# Fitting a nanobody to a DMP19 family protein

The surface this nanobody covers is mostly helical, a mixture of charged, polar and hydrophobic side chains beside a short glycine-containing loop. It belongs to a DMP19 family protein from Flavobacteriales.

Target sequence: MTIELVHELFTAIAEANTNPFRILDGQNILKGNPVAKNIFVSVNGDGLIKNGGFDTYLYEIKSGKITNTHVKQAFEEIGFTSGLEILNKARRSANLNALDMAYYQLDEEFEQLLTDYLQQHWDTPEFIAYCDSISFKRDQ

Starting nanobody: QVQLQESGGGLVQAGGSLRLSCAVSGIKVYRANMYWYRQAPGKQRELVAIILFNGGTDYADSAKGRFTISRDNTKNTVYLQMDNLKPEDTAVYYCNAVWRKQEYWGQGTQVTVSS

Computed backbone of the complex, before any changes:
């Protein structure tokens, strides 16, 4: 299981379930396969923070169908407690730049946790059926 | 150190094709928002294509149906496949990345389309 494969799966999930330019518009994914949901929500939440910082994230999360609560739950499900702790602080902090810098140190941890999470569910019948439903080829 | 290096430009006849490459170092292309821009002589730089960190793509109206942005996460490279090229596509093409609130630019590659 590689992080590159996780991002290929994420792209397939995004294309099947939402307009990619509405990063936090995932109504169908929130009601769908729980593994796909957690991957979609985690990658989008992390990516918003990693690209534009917490000020961009907090702005975008206000208007999307995917809420801050959804992102927190997805981080919890994949075991990303370090990111969750920083995210919780960002909601109450005037110093978002310091939190951005702390969060930027978590790239390898996030990717390892996301990869491990996908590996845990990779061969489950429900996840296999989901991949078939979106025409995602599970073999590399 | 984030660095972007474009290649694949050149001279091509109208109706022809080119593939531009943007080799990226210092970040993974799947973490950043990646863009192609172009600038013709005497004109302002204009957006051509987008690939977001989440893999979502979009195009300027002038590029839709002719150009395709893609990436290879293993080679850490972004591509612009340009088909059915027109003299109006003549420009310097630039790769651009946005990551951690910073912009990064390549030096550009010249594309010249002859009639």
């Amino acid at each position: 299981m590689t992080i590159e494969l996780v991002h290929e799966l994420f792209t397939a999930i995004a294309e099947a379930n939402t307009n990619p330019f509405r990063i936090l518009d995932g109504q169908n994914i929130l009601k769908g396969n729980p593994v796909a949901k957690n991957i979609f929500v985690s990658v989008n939440g992390d990516g918003l923070i990693k690209n534009g910082g917490f000020d961009t994230y907090l702005y975008e999360i206000k208007s999307g169908k995917i809420t801050n609560t959804h992102v927190k739950q997805a981080f919890e499900e994949i075991g990303f407690t370090s990111g969750l702790e920083i995210l919780n602080k960002a909601r109450r902090s005037a110093n978002l730049n310091a939190l951005d810098m702390a969060y930027y140190q978590l790239d390898e941890e996030f990717e390892q946790l996301l990869t491990d999470y996908l590996q845990q569910h990779w061969d489950t019948p429900e996840f296999i059926a989901y991949c078939d439903s979106i025409s995602f080829k599970r073999d590399q | 150190q984030v660095q972007l290096q474009e290649s694949g430009g050149g001279l091509v006849q109208a109706g022809g094709s080119l593939r531009l490459s943007c080799a990226v170092s210092g970040i993974k292309v799947y973490r950043a928002n990646m863009y192609w821009y172009r600038q013709a002589p005497g004109k302002q730089r204009e957006l051509v294509a987008i690939i977001l960190f989440n893999g979502g793509t979009d195009y300027a109206d002038s590029a839709k149906g002719r150009f395709t942005i893609s990436r290879d996460n293993t080679k850490n490279t972004v591509y612009l496949q340009m088909d059915n090229l027109k003299p109006e596509d003549t420009a310097v093409y630039y790769c651009n990345a946005v990551w951690r609130k910073q912009e990064y630019w390549g030096q550009g590659t010249q594309v010249t389309v002859s009639s």

Structures and binding effects here all come from computer prediction, with nothing measured. Numbering runs sequentially along each chain rather than by an antibody scheme. Mutations are always in the binder, and each step is made on and compared with the current lead, the best design so far.

## Step 1: N33Y and F53L

In CDR1, N33 makes a backbone hydrogen bond to target N51. In CDR2, F53 rests against target I23, N44 and G47. What happens if one grows and the other shrinks?

Result: The pair ranks lower and is dropped. Y33 keeps the bond and adds packing on N51, but L53 retains only G47. Lost hydrophobic contact may be responsible, though neither mutation is isolated.

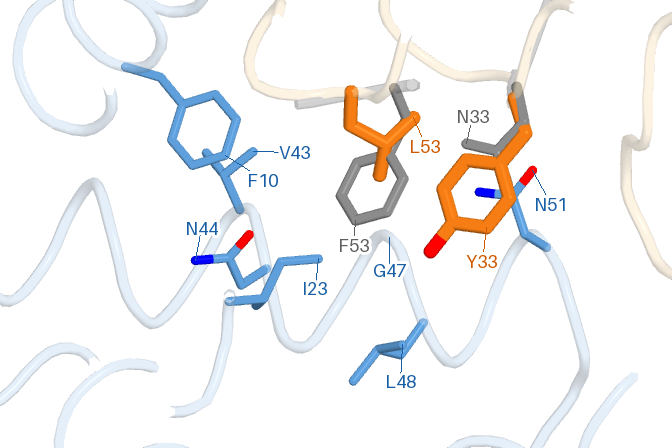
F53L and N33Y near target I23, N44, G47 and N51, with old side chains gray, new ones orange and target residues blue. Each close-up shows one of several predicted models, with close polar atoms joined by dashes; the text goes by what most predictions agree on, which may be fewer bonds.

## Step 2: V98T

V98, in CDR3, only grazes target N51. Does a similarly shaped side chain with a hydroxyl matter?

Result: Computed binding is essentially unchanged, so valine stays. Threonine grazes N51 too, apparently finding no use for its hydroxyl.

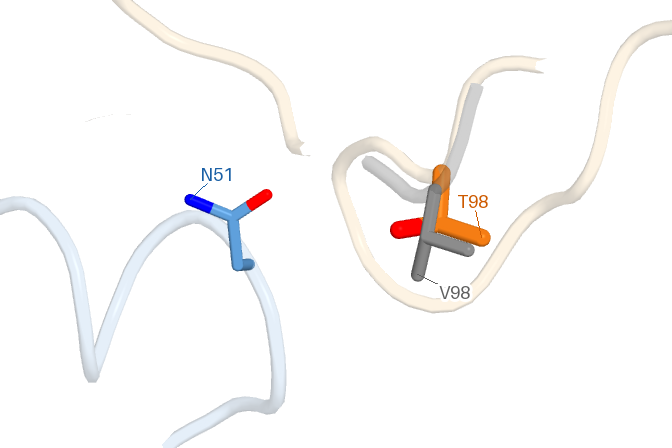
V98T beside target N51.

## Step 3: R31E, I50W and R100N

R31 in CDR1 forms salt bridges with target D107 and E111, and R100 in CDR3 also pairs with D107. I50 in CDR2 has no lasting contact. How does the site respond to less positive charge and more bulk?

Result: These mutations are predicted to impair binding and are discarded. E31 pairs with target K50 but sits near the like charges of D46, D107 and E111. N100 cannot replace the salt bridge, and W50 finds no partner. Charge mismatch is a plausible cause.

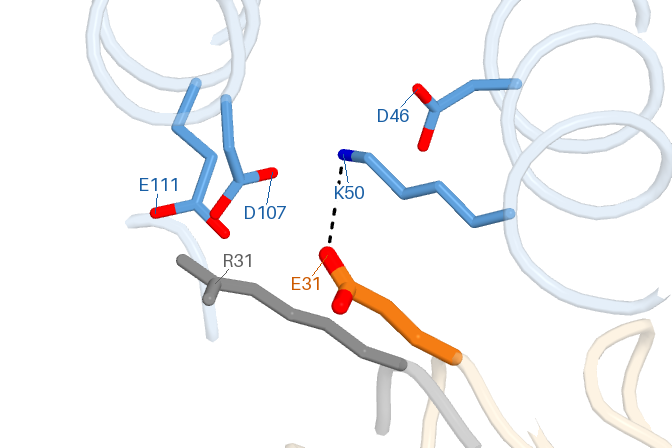
R31E among target D46, K50, D107 and E111.

## Step 4: F53H and V98S

F53 lies on target I23, N44 and G47, while V98 brushes N51. Can smaller, polar side chains fill these roles?

Result: The variant comes out behind in the prediction, leaving the lead unchanged. H53 loses I23, and S98 still brushes N51. A polar ring may suit this patch less well than phenylalanine.

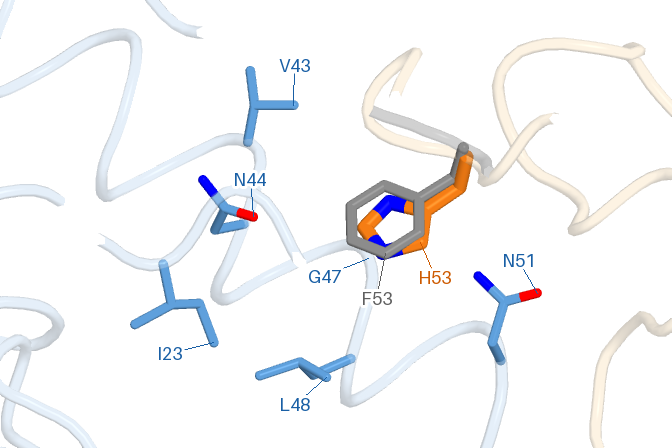
F53H with target I23, N44 and G47.

## Step 5: Y30H and R100K

Y30 in CDR1 contacts target I3 and H7. R100 lies against target Y104, pairs with D107 and bonds backbone to backbone with K50. What do two conservative swaps do?

Result: Computed binding goes up, and this becomes the current lead. H30 keeps only H7, while K100 preserves arginine's contacts. Binder N33 now packs on target N51, and binder K101 gains G53 but loses its salt bridge to D55. These shifts do not clearly explain the gain.

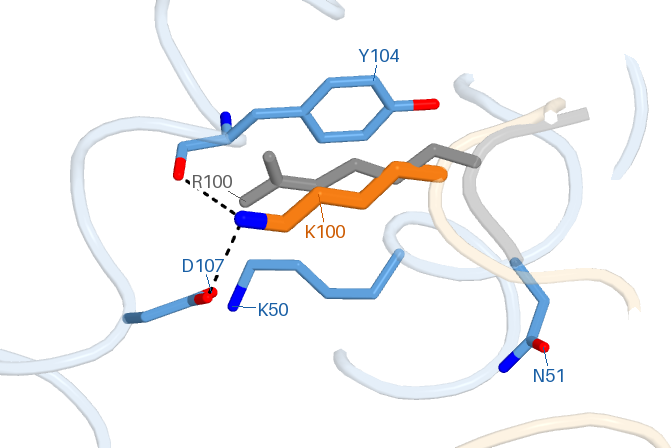
R100K beside target K50, Y104 and D107.

## Step 6: G56F

G56 in CDR2 makes no consistent contact with the target. What does a large ring do here?

Result: The prediction hardly moves, and the mutation is set aside. F56 only skims target F21, probably burying too little surface to matter.

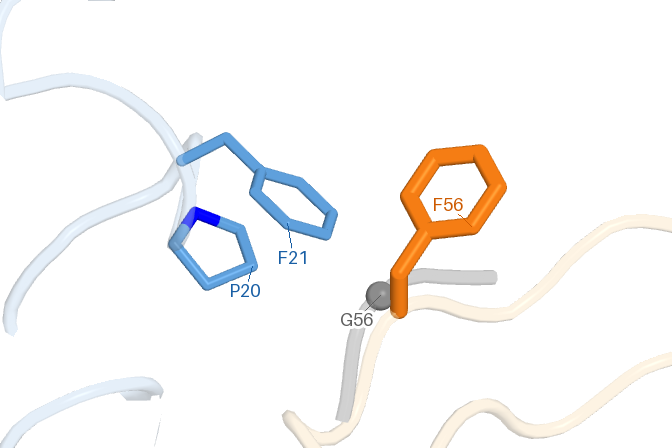
G56F near target P20 and F21.

## Step 7: A32L

A32 in CDR1 has only a glancing contact with target N51. Does a larger hydrophobic side chain change anything?

Result: This design ranks higher and takes over as the current lead. Leucine hardly touches N51 either, but binder F53 gains packing on target F10, and binder K100 on target K50. The effect may be indirect, through how the loops sit.

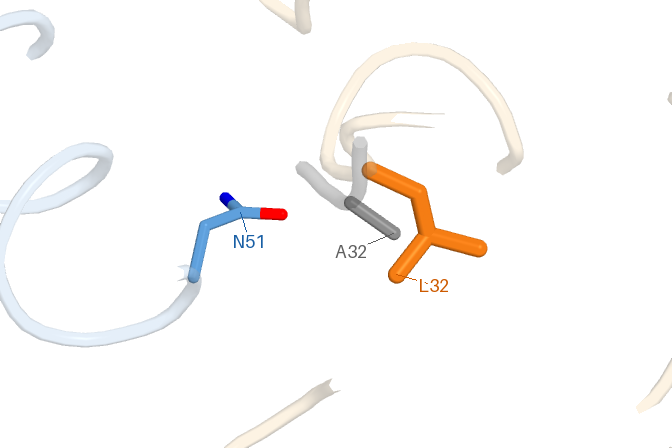
A32L beside target N51.

## Step 8: R31Y and F53I

R31 now touches target H7, bonds through backbone to N51 and pairs with E111. F53 covers target F10, N44, G47 and L48. Can tyrosine and isoleucine stand in?

Result: Computed binding goes down sharply, and neither is kept. Y31 holds only H7, and I53 barely reaches F10, V43 and G47. Losing both a salt bridge and broad packing likely accounts for the drop.

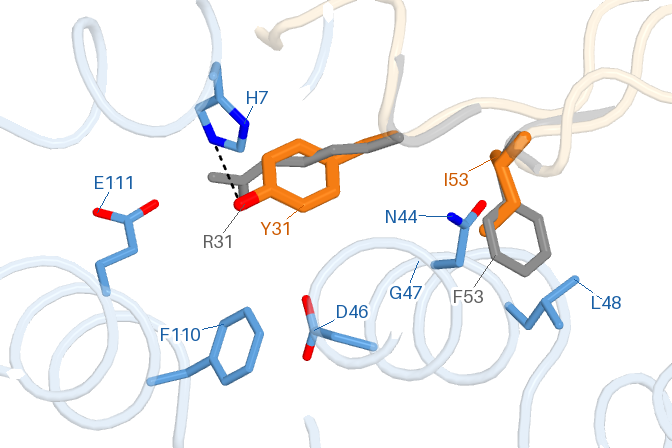
F53I and R31Y near target H7, G47, L48 and E111, with the old binder overlaid on the new pose.

## Step 9: V29P, L52K and G56F

In the current lead, V29 in CDR1 and L52 and G56 in CDR2 all lack stable target contacts. What comes of changing them together?

Result: The combination is computed to be favorable, and all three carry forward. K52 forms a salt bridge with target E60, and binder R31 gains a hydrogen bond to target H7. P29 and F56 make no sustained contact. The new charge pair is an appealing explanation, but L52K is never tested alone.

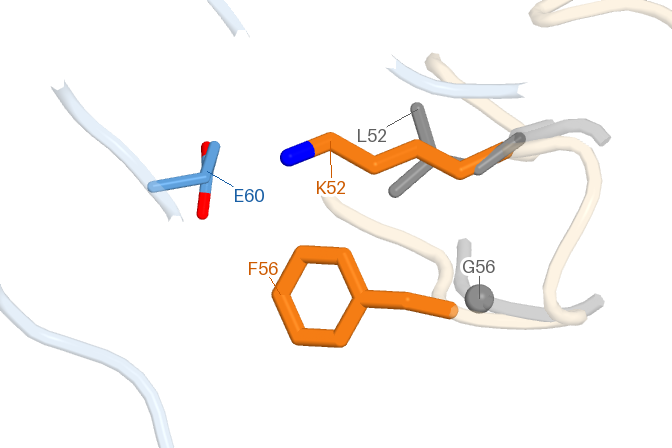
L52K and G56F, with target E60.

## Step 10: F53L

F53 still spans target F10, N44, G47 and L48. Is leucine, as the only mutation, an adequate substitute?

Result: It ranks far lower, so phenylalanine stays. L53 keeps F10 and G47 but loses N44 and L48. Target G47 has no side chain, which probably leaves room for a broad, flat ring that leucine cannot match.

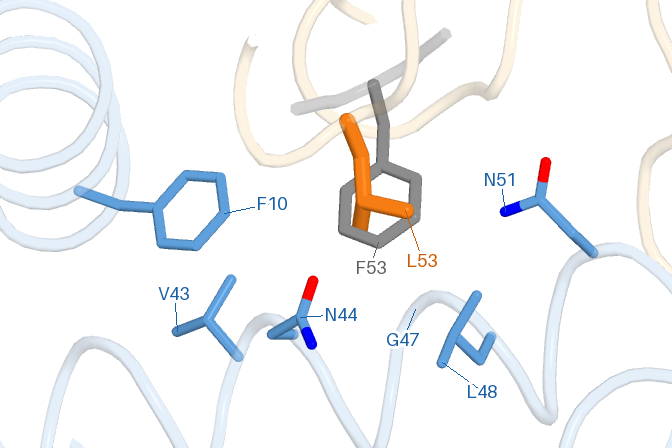
F53L with target F10, N44, G47 and L48.

## Step 11: K100D

K100 packs against target K50 and Y104 and pairs with D107. What does reversing its charge do?

Result: The reversal is predicted to impair binding severely and is rejected. The backbone bond to target K50 and the Y104 contact survive, but the salt bridge and K50 packing go, as does binder K52's link to E60. Aspartate is probably too short and oppositely charged to what D107 favors.

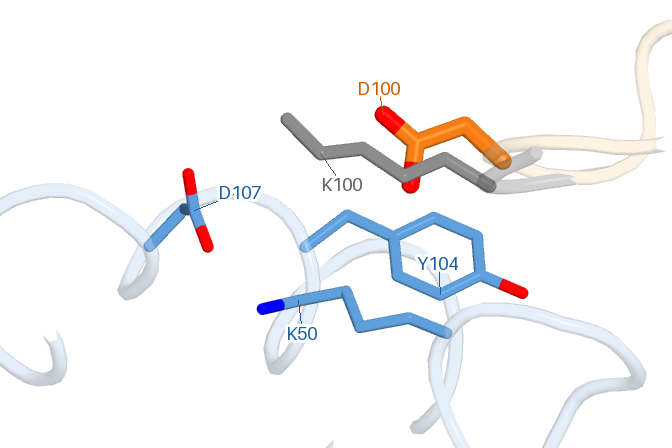
K100D beside target K50, Y104 and D107.

## Step 12: N54F, W99Y and K100S

N54 in CDR2 touches target F10, W99 in CDR3 lies on target K50 and N51, and K100 pairs with D107. How do two aromatic substitutions and a serine fare?

Result: They come out far behind in the prediction and are abandoned. F54 still touches F10, Y99 loses N51, and S100 loses the salt bridge. Binder R31 picks up D107, as it did with K100D, apparently without compensating.

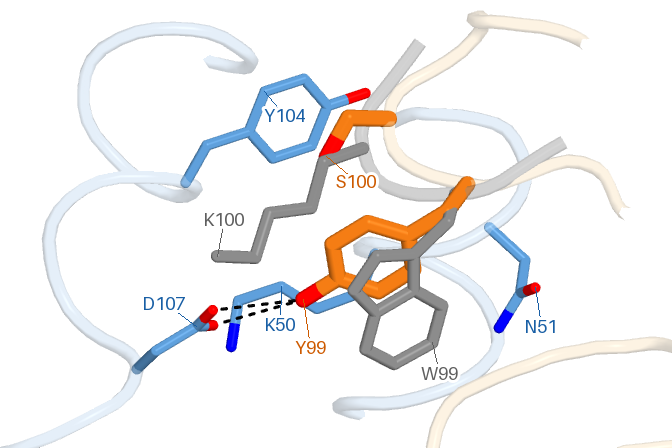
K100S and W99Y near target K50, N51, Y104 and D107.

## Step 13: K28R, F53L and K100S

K28 in CDR1 just reaches target E4, F53 covers the patch around G47, and K100 pairs with D107. What is the net effect of lengthening the first and shrinking the others?

Result: Computed binding falls steeply, and the current lead stands. R28 gains salt bridges to target E4 and E111, but L53 loses N44 and L48, and S100 loses D107. New charge pairs at the edge seem unable to offset these losses.

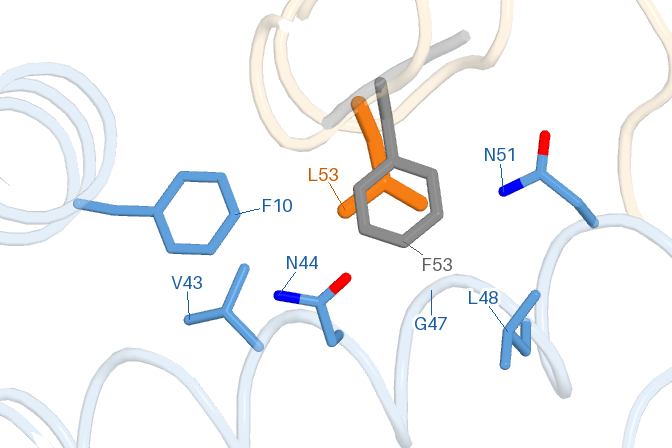
F53L amid target F10, V43, N44, G47 and L48.

## Step 14: L32A, F53L and V98I

L32 and V98 both brush target N51, while F53 reaches from F10 to L48. What if hydrophobic bulk is redistributed?

Result: The set is computed to be strongly unfavorable and is not adopted. A32 and I98 still brush N51, and L53 loses L48. The outcome fits earlier steps, since it repeats F53L and undoes A32L.

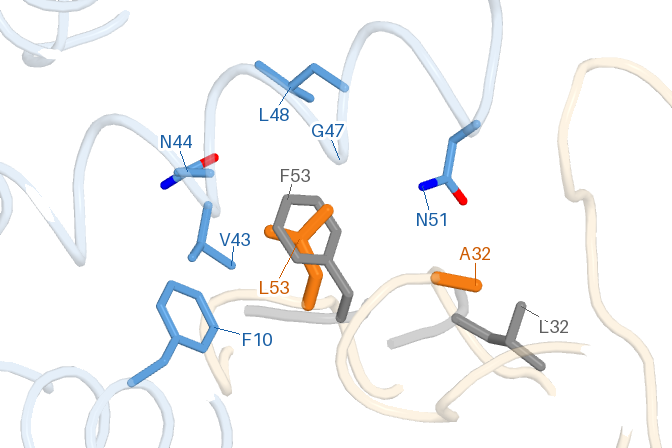
F53L and L32A near target F10, G47, L48 and N51.

## Step 15: R31L and K100N

R31 hydrogen bonds to target H7 and pairs with E111, while K100 pairs with D107. Can neutral side chains serve?

Result: The design ranks much lower and is discarded. Both salt bridges vanish, the binder shifts, and its F53 leaves target F10. These charges may help hold the binder in position.

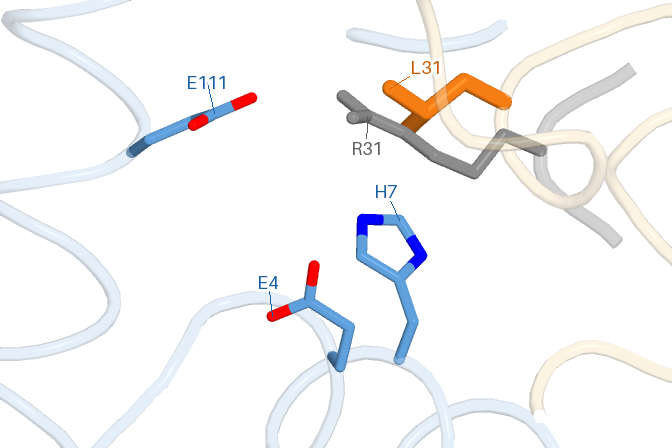
R31L with target E4, H7 and E111.

## Step 16: R31L and N33S

R31 engages target H7 and E111, and N33 packs on target N51. What happens when both shrink and K100 stays?

Result: Computed binding again goes down a long way, so the current lead remains. Backbone bonds to N51 persist, but the E111 bridge, the H7 hydrogen bond and N33's packing are lost, and the binder shifts. R31L is the shared suspect in both shifts, though it is never isolated.

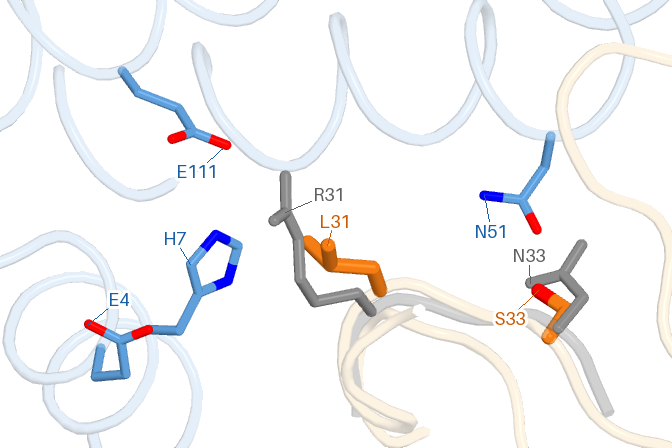
R31L and N33S near target H7, N51 and E111.

## The final design

The best design comes from step 9 and carries V29P, Y30H, A32L, L52K, G56F and R100K. It ranks far higher than the start, with a confidently predicted interface.

Final nanobody: QVQLQESGGGLVQAGGSLRLSCAVSGIKPHRLNMYWYRQAPGKQRELVAIIKFNGFTDYADSAKGRFTISRDNTKNTVYLQMDNLKPEDTAVYYCNAVWKKQEYWGQGTQVTVSS

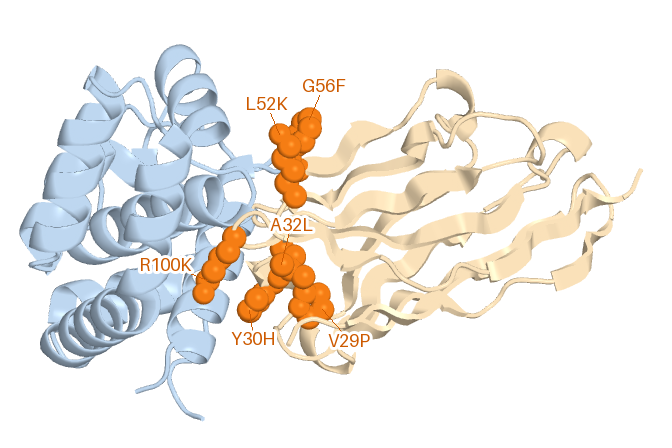
The final complex, with the target pale blue, the binder pale orange and mutated side chains as orange spheres.

## What this target wants

The predictions favor phenylalanine at binder position 53, spread over target F10, N44, G47 and L48, and a long, positive side chain at 100, lying along Y104 and pairing with D107. Single mutations support both. They also favor leucine over alanine at 32, probably for indirect reasons.

Evidence from combined mutations points to arginine at 31 for target H7 and E111, and lysine at 52 for E60. Binder N33 and W99 pack around target N51, and K101 pairs with target D100, though their individual contributions are untested.

The predictions disfavor smaller or polar replacements at 53 and neutral or acidic ones at 31 and 100. They are largely indifferent to threonine at 98 or phenylalanine alone at 56, where side chains scarcely meet the target.